The target was a DUF3052 domain-containing protein from Thermaceae, possibly a single domain of it, and the starting design was a 67-residue minibinder.

Target sequence: MLTIYPIDKIPLRYGSRALVLNAPAGYLESLQAAAQGVELPRRPTVSEASCDVVEVFVRSEAELRAALPAALAALKPGGQFWIAYPRRLDNEMHRDTAWNVVFKEGLRVVTVVVLDAEWQAIRFRPIGKGKPRAR

Starting design: VSFLQAFLEYFRRNFRRITRGDDHRHHFHFDDDSITFDGDDDDDDTWQYFFRQFLKHFARFRRRERQ

A model of the two together, with the target as the first chain:
Amino acid sequence: MLTIYPIDKIPLRYGSRALVLNAPAGYLESLQAAAQGVELPRRPTVSEASCDVVEVFVRSEAELRAALPAALAALKPGGQFWIAYPRRLDNEMHRDTAWNVVFKEGLRVVTVVVLDAEWQAIRFRPIGKGKPRAR
Amino acid sequence: VSFLQAFLEYFRRNFRRITRGDDHRHHFHFDDDSITFDGDDDDDDTWQYFFRQFLKHFARFRRRERQ
């Protein structure tokens, strides 16, 4: 059973840019079917913070650490940042310390959602590239 | 038991204690398959602390369920 882009939870307007890293099979096709005029860059280009939505699929802490720098660099100020991970209890993302790399970036939890039988996701409030932090 | 289901149970049992009794429940939006926080910065630190406590709880729950 394929995972379908949750357009009702992660809406995309016409002309939006969406970067989806490590997407499961059929996911990008379902995104294109659900939303018109969405640009799907093949990879983050030239350190541009241009994506309205960044979504990262990870099955392990190592995958998260590997993807996180490029994913955050691609995110537009005020854009949506999502990390999707497996629901099954025995996955690494349910470990005590798996999320420490995200918290070290100062990302803050906004939404917890079930995507389907296989996947769940967390939306984080972004730290925009070059955005000043209040003291 | 799913992550979200465990979170809802943890929330119901612990939210008042962890948030010092203040009723900030109007900042939380619940569906069958999601929970969203839309509170301001003052409430946000409490939410982040609560969520991290839940992650520790769920990690212990997960270990017990494996056996």

The binder's second strand lay along a target strand, with Ile35, Phe37 and nearby Asp33 making backbone hydrogen bonds to the target's Val112, Val110 and Val114. Its first helix covered Val112 and Val114, while its third ran from Arg108 past Phe103 to His94 and Leu89. Binder Asp44 and Asp45 formed salt bridges with Arg108. Apart from the target's Lys9, residue numbers up to 67 below belong to the binder and higher ones to the target.

All structures and outcomes here were computed, and none was measured in an experiment.

## Candidate 1: Q48S, F51L

With Q48S and F51L, predicted affinity fell sharply. Binder Gln48 had hydrogen-bonded to the backbone of target Val109, and Phe51 had rested on Val109, Val112 and Ile122. No reliable pose emerged, but shortening both third-helix side chains may have left this hydrophobic patch underfilled.

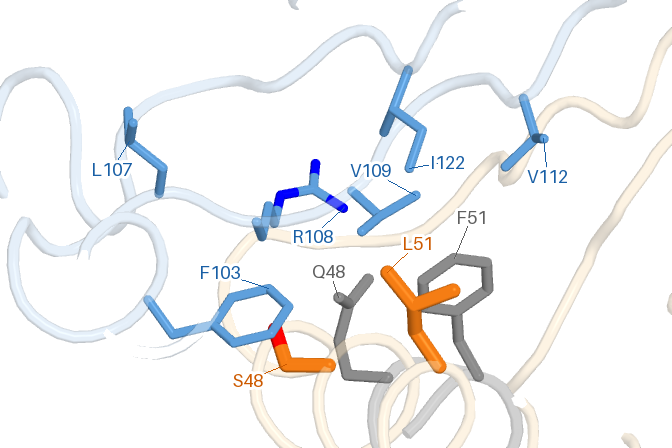
F51L and Q48S near target Val109, Val112 and Ile122, with old side chains gray, new ones orange and target residues blue. Throughout, dashed lines are the polar contacts of just the one model drawn; the text follows the consensus of the predictions, so the two can differ.

## Candidate 2: F51W, E65I

F51W with E65I was predicted to be harmful. Trp51 kept Val109 and Val112 but lost Ile122, and Ile65 gave up the glutamate's contact with Leu89. The binder shifted, moving Phe3 from His94 to Leu89, perhaps because the larger ring fitted poorly.

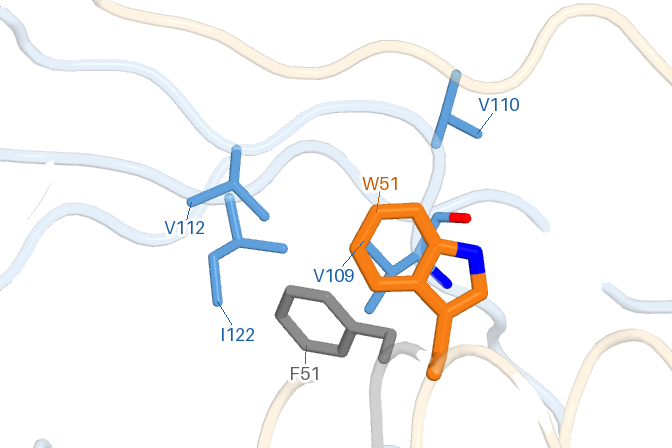
F51W beside target Val109, Val112 and Ile122.

## Candidate 3: I35D, R63E

Introducing I35D and R63E lowered predicted affinity steeply. The binder could no longer be placed with confidence. Arg63 had lacked a stable target contact, whereas Ile35 paired with Val112, so the likelier cause was aspartate, a charged and poor strand former, beside a hydrophobic surface.

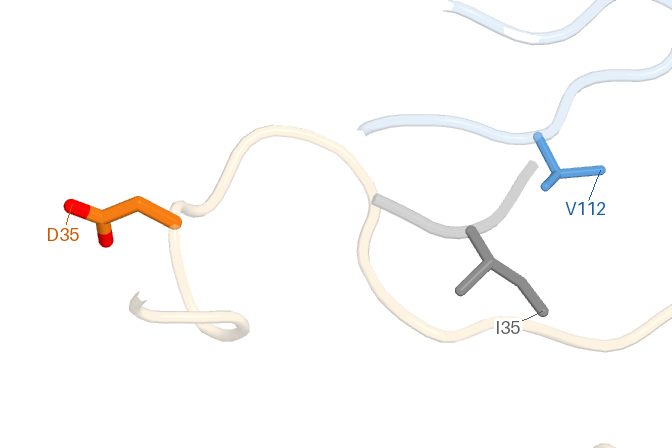
I35D overlaid on the earlier pose, next to target Val112.

## Candidate 4: W47F, Q48H

For W47F and Q48H, predicted affinity rose, and this candidate became the template. Phe47 stayed on Val109, and His48 lay against Phe103 and Arg108, although both positions lost their hydrogen bonds to the Val109 backbone. Binder Phe51 also reached Phe103, and Leu4 reached Val112. Better packing may have outweighed the lost bonds, including Asp44's salt bridge to Arg108.

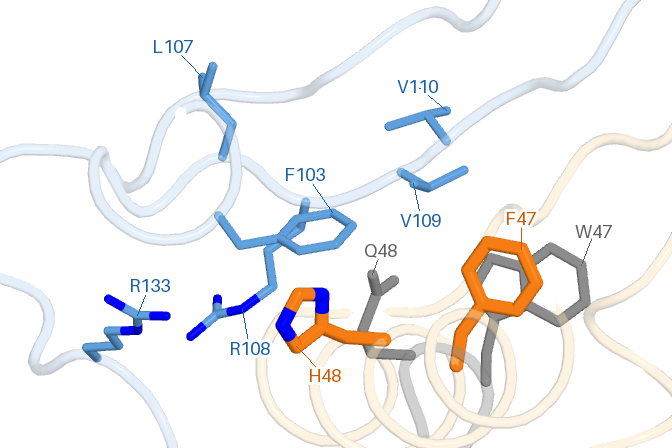
W47F and Q48H among target Phe103, Arg108 and Val109.

## Candidate 5: D33N, R52E

D33N and R52E together were predicted to be very harmful. Asn33 kept the backbone bond to Val114, and Glu52 still touched Phe103, so the contacts left the drop unexplained. The charge reversal on the third helix was a possible cause.

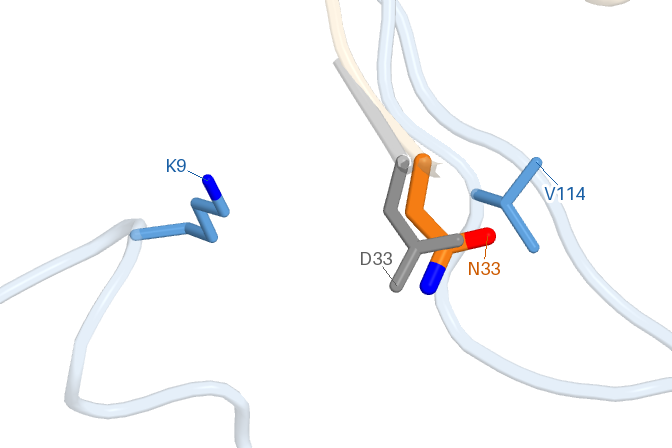
D33N with target Lys9 and Val114.

## Candidate 6: D41L, A59Q

After D41L and A59Q, predicted affinity fell. In the binder's acidic loop, Leu41 traded Lys131 for Arg108, Val110, Arg125 and a backbone bond to Arg133. Gln59 hydrogen-bonded to the backbone of Asp96, which alanine had simply touched. The added contacts may not have repaid removing a negative charge from basic surroundings.

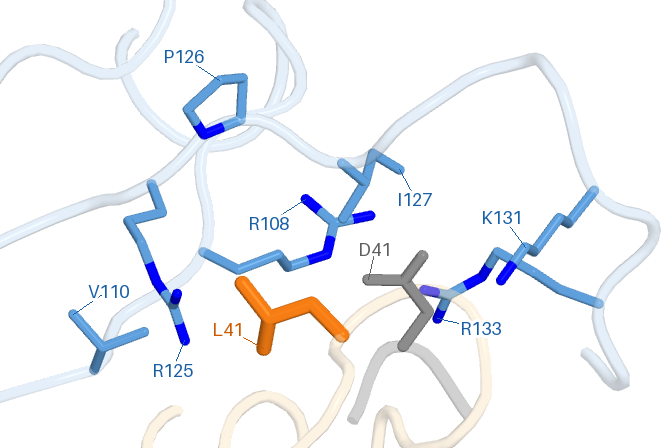
D41L among target Arg108, Val110, Arg125 and Arg133.

## Candidate 7: D33Q, A59F

Pairing D33Q with A59F caused a large fall in predicted affinity. Gln33 held on to Val114 and added a hydrogen bond to target Lys9. Phe59 met Arg95 as well as Asp96, a charged surface that may suit alanine better than either larger residue tried.

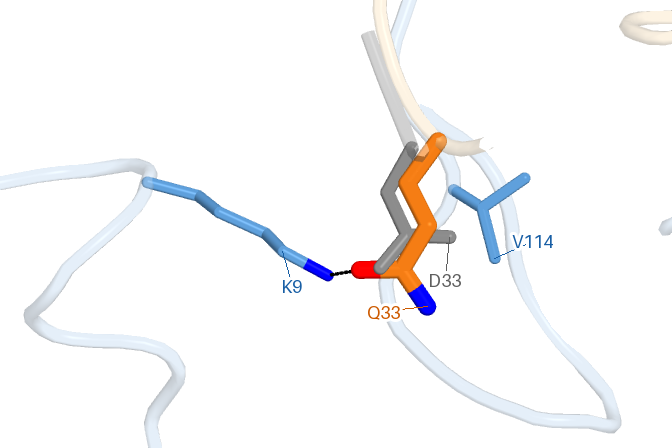
D33Q between target Lys9 and Val114.

## Candidate 8: S34V, D41G

The mutations S34V and D41G were predicted to be strongly harmful. Val34 touched Val113 as serine had, while Gly41 left Lys131 and only grazed Gly130 and Pro132. Losing this aspartate's charge again may have mattered, and glycine could also have loosened the loop.

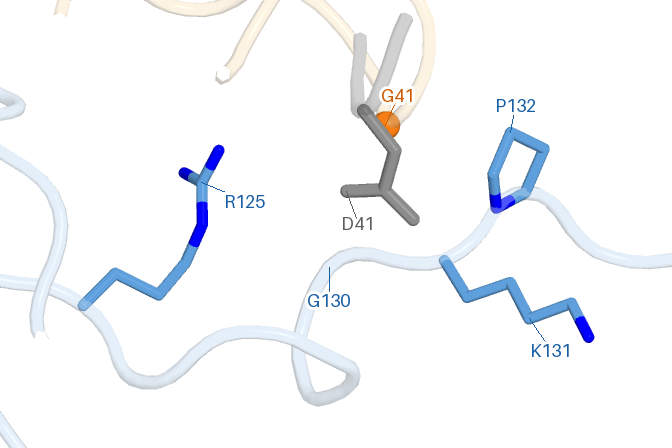
D41G near target Gly130, Lys131 and Pro132.

## Candidate 9: D45N, F58L

With D45N and F58L, predicted affinity dropped a long way. Asn45 exchanged contact with Ala134 for a hydrogen bond to Arg108, but Leu58 lost the ring's hold on Leu89 and His94. Binder Leu55, Ala59 and Arg62 also lost contacts, suggesting that this end of the third helix had loosened.

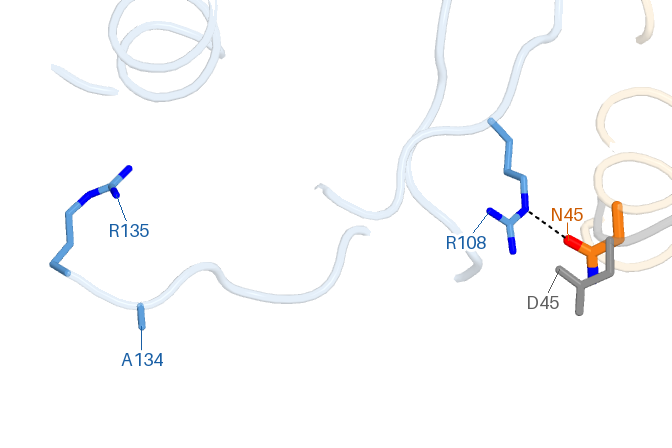
D45N beside target Arg108 and Ala134.

## Candidate 10: T36R, D40F

T36R plus D40F lowered predicted affinity. Arg36 leaned on Thr111, which threonine had only brushed, and Phe40 lost the aspartate's faint contact with Arg125. Binder Asp44's salt bridge to Arg125 disappeared too, consistent with a less acidic binder suiting this region less well.

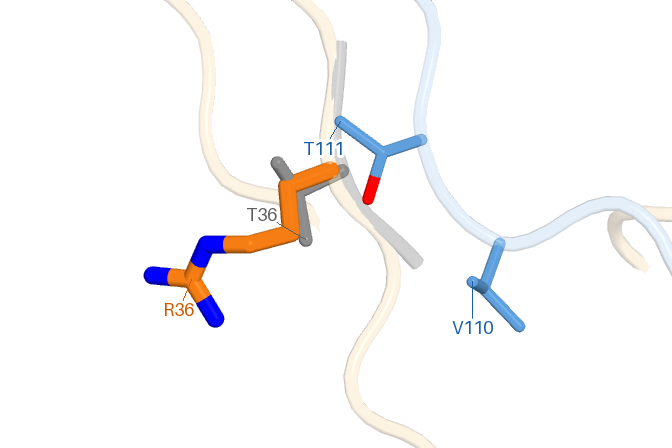
T36R next to target Val110 and Thr111.

## Candidate 11: D40N, R66E

The combination of D40N and R66E was predicted to be harmful. Asn40 remained marginally in touch with Arg125, and Glu66 skimmed Leu89 as well as Asp90. Such light contacts explained little, though the pair removed an acid near a target arginine and added one near a target aspartate.

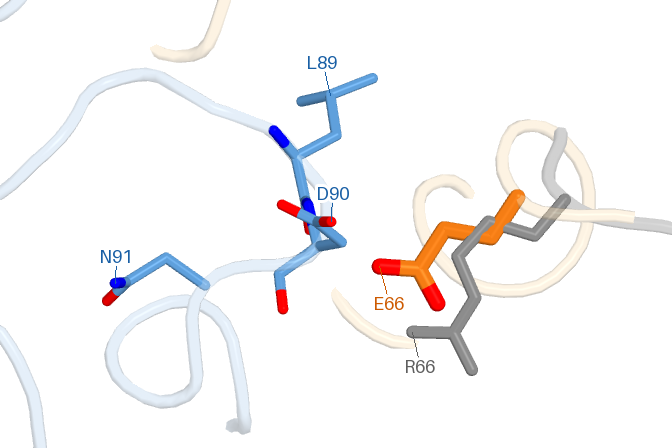
R66E near target Leu89 and Asp90.

## Candidate 12: H48F, F51Y

When H48F and F51Y were made, predicted affinity fell heavily. His48 had touched Phe103 and Arg108, and Phe51 had sat among Phe103, Val109, Val112 and Ile122. The variant had no dependable pose. Burying a tyrosine hydroxyl could be costly here, and every replacement of Phe51 had accompanied a decline.

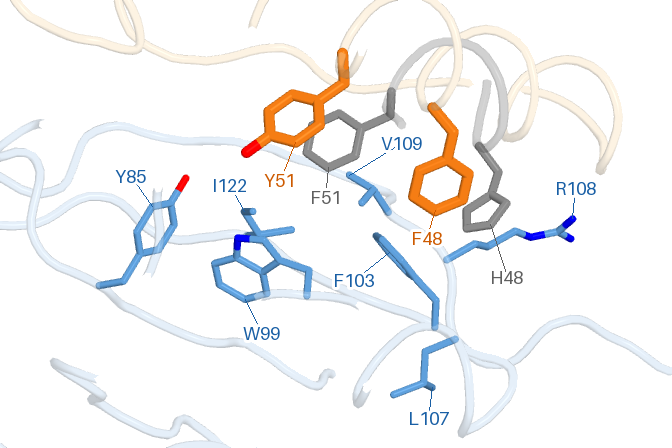
H48F and F51Y among target Phe103, Arg108, Val109 and Ile122.

## Candidate 13: D40A, D44S

D40A and D44S reduced predicted affinity. Ala40 stayed at the fringe of Arg125, while Ser44 could not keep the aspartate's salt bridge to it. Once more, the loop appeared to benefit from negative charge.

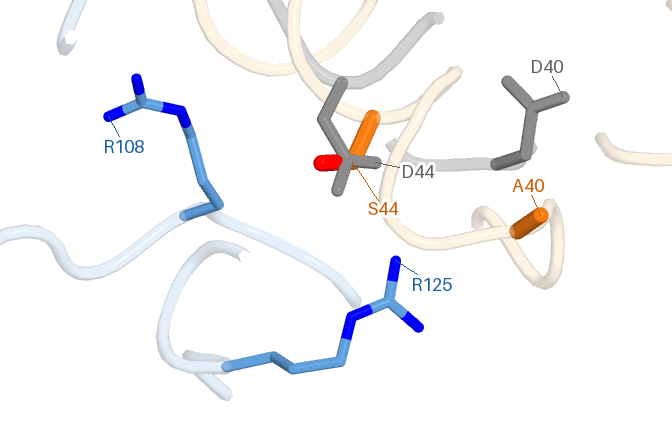
D40A and D44S facing target Arg108 and Arg125.

## Candidate 14: F58L, R62N

F58L, now with R62N, was predicted to be very harmful. This time Leu58 retained Leu89 and His94. Asn62 kept the hydrogen bond to the Leu89 backbone but left His94, and binder Phe51 and Leu55 both lost Phe103. The two F58L candidates hinted that the ring helps seat the helix, though neither isolated it.

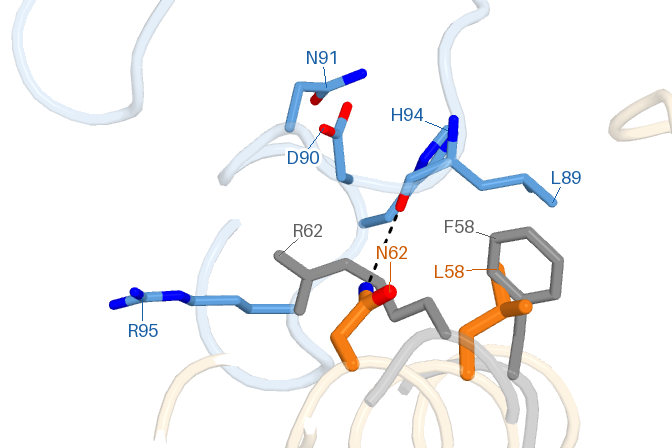
F58L and R62N beside target Leu89, His94 and Arg95.

## Candidate 15: L4F, D42E

With L4F and D42E, predicted affinity rose, and both were carried into the template. Phe4 covered Val112 and Val114 as leucine had, possibly more fully, and the longer Glu42 reached Lys131 where aspartate had made no lasting contact. Binder Phe7 replaced Phe3 on Val112, and Thr36 gained a hydrogen bond to Thr111, although Asp44 lost its Arg125 salt bridge.

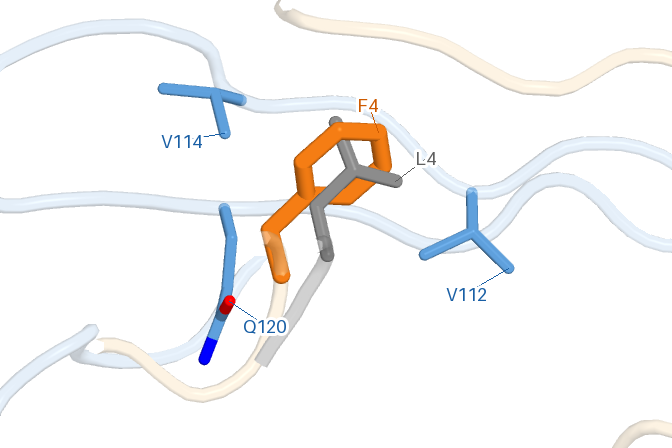
L4F over target Val112 and Val114.

## Candidate 16: I35D, F58Y

I35D together with F58Y cut predicted affinity severely. Tyr58 preserved the ring's contacts and added a hydrogen bond to the Leu89 backbone. Asp35, however, lost the backbone pairing with Val112 and touched Val114 as the binder shifted. As in candidate 3, aspartate seemed a poor fit for this strand.

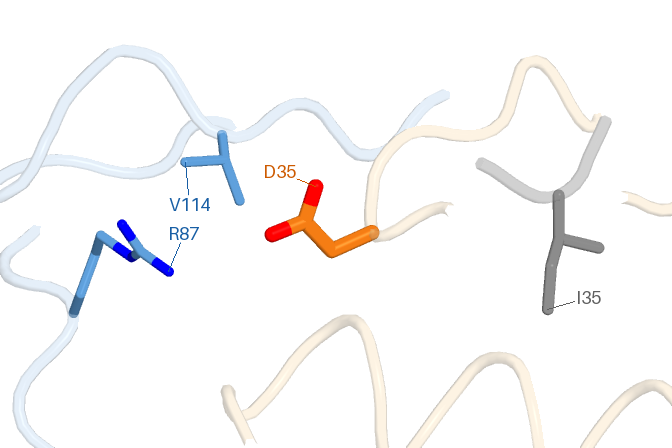
I35D near target Arg87 and Val114, with the old binder overlaid on the new pose.

## Candidate 17: F7R, E42Q

F7R and E42Q were predicted to be highly harmful. Phe7 had covered Val112 and Glu42 had touched Lys131, and the variant's placement was too uncertain to interpret. Either a charge on the hydrophobic face or the loss of a loop acid could have been responsible.

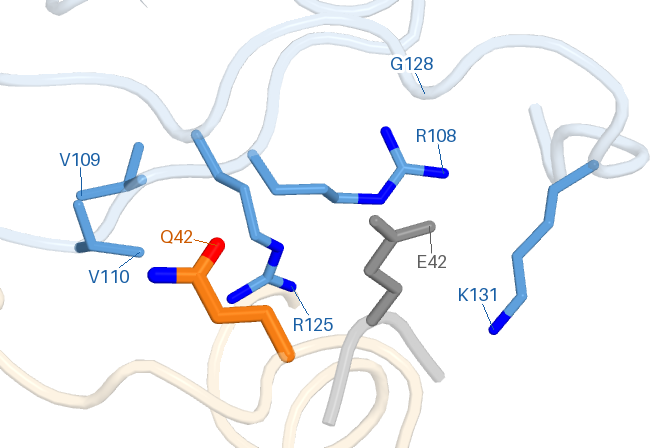
E42Q overlaid on the earlier pose, near target Arg125 and Lys131.

## Candidate 18: T36S, H48F

Following T36S and H48F, predicted affinity fell. Ser36 touched Thr111 without threonine's hydrogen bond. Phe48 kept Phe103 and Arg108, but its nonpolar ring could not make the bond to the Val109 backbone that His48 formed in this template. Either lost bond may have contributed.

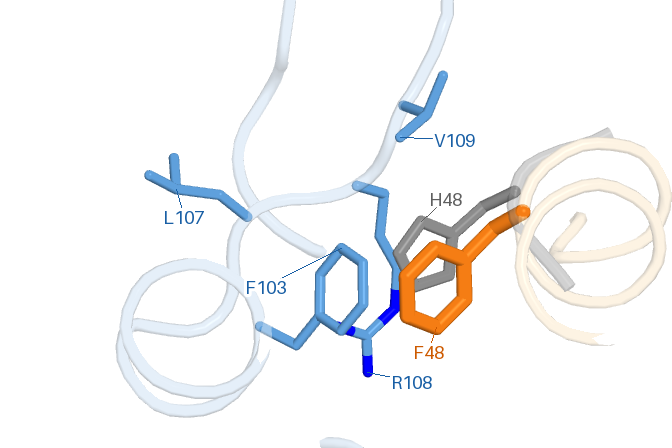
H48F beside target Phe103, Arg108 and Val109.

## Candidate 19: D33N, D43E

D33N with D43E was predicted to be helpful, and both were kept. Asn33 gave up a salt bridge to target Lys9 but stayed paired with Val114. Glu43 formed a salt bridge with Arg133, where the shorter aspartate had no consistent partner, and binder Tyr49 reached Arg135. Asparagine was therefore tolerable at position 33, making R52E the likelier problem in candidate 5.

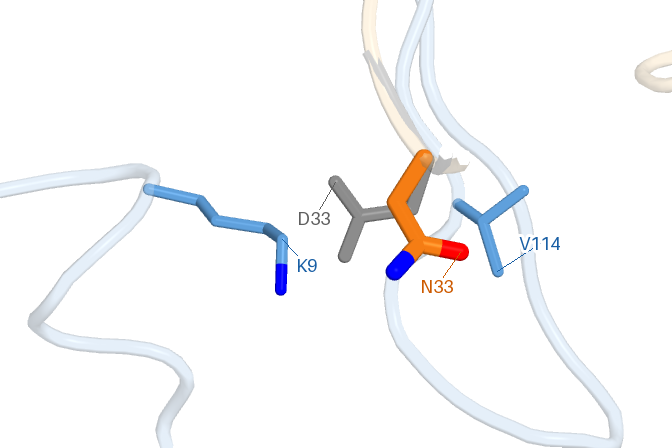
D33N alongside target Lys9 and Val114.

## What the target wants

Candidate 19 was the best overall, carrying L4F, D33N, D42E, D43E, W47F and Q48H. Its predicted affinity was far above the start's, and its interface was modelled with confidence.

Final design: VSFFQAFLEYFRRNFRRITRGDDHRHHFHFDDNSITFDGDDEEDDTFHYFFRQFLKHFARFRRRERQ

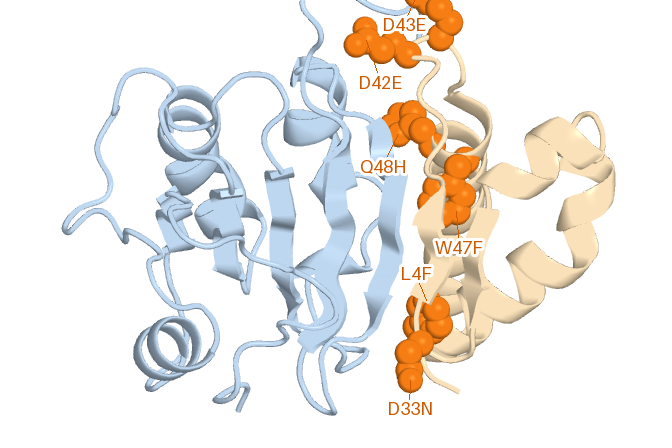
The final complex, with the target pale blue, the binder pale orange and side chains changed from the start as orange spheres.

Because mutations came in pairs, each individual preference remains an inference. The predictions favor a binder strand paired with target Val110, Val112 and Val114, with isoleucine at 35 and threonine at 36. They favor phenylalanines at binder positions 4, 7, 47 and 51 over the hydrophobic strand face, and at 58 against Leu89 and His94. Histidine suits 48, where it can both pack and hydrogen-bond, while Arg52, Arg62 and a small residue at 59 seem worth keeping.

Positions 40 to 45 are best kept acidic opposite the target's Arg108, Arg125, Lys131 and Arg133, with glutamate providing reach at 42 and 43. The predictions argue against charge at 7 or 35, resizing Phe51, shrinking Phe58, and trading loop acids for extra contacts.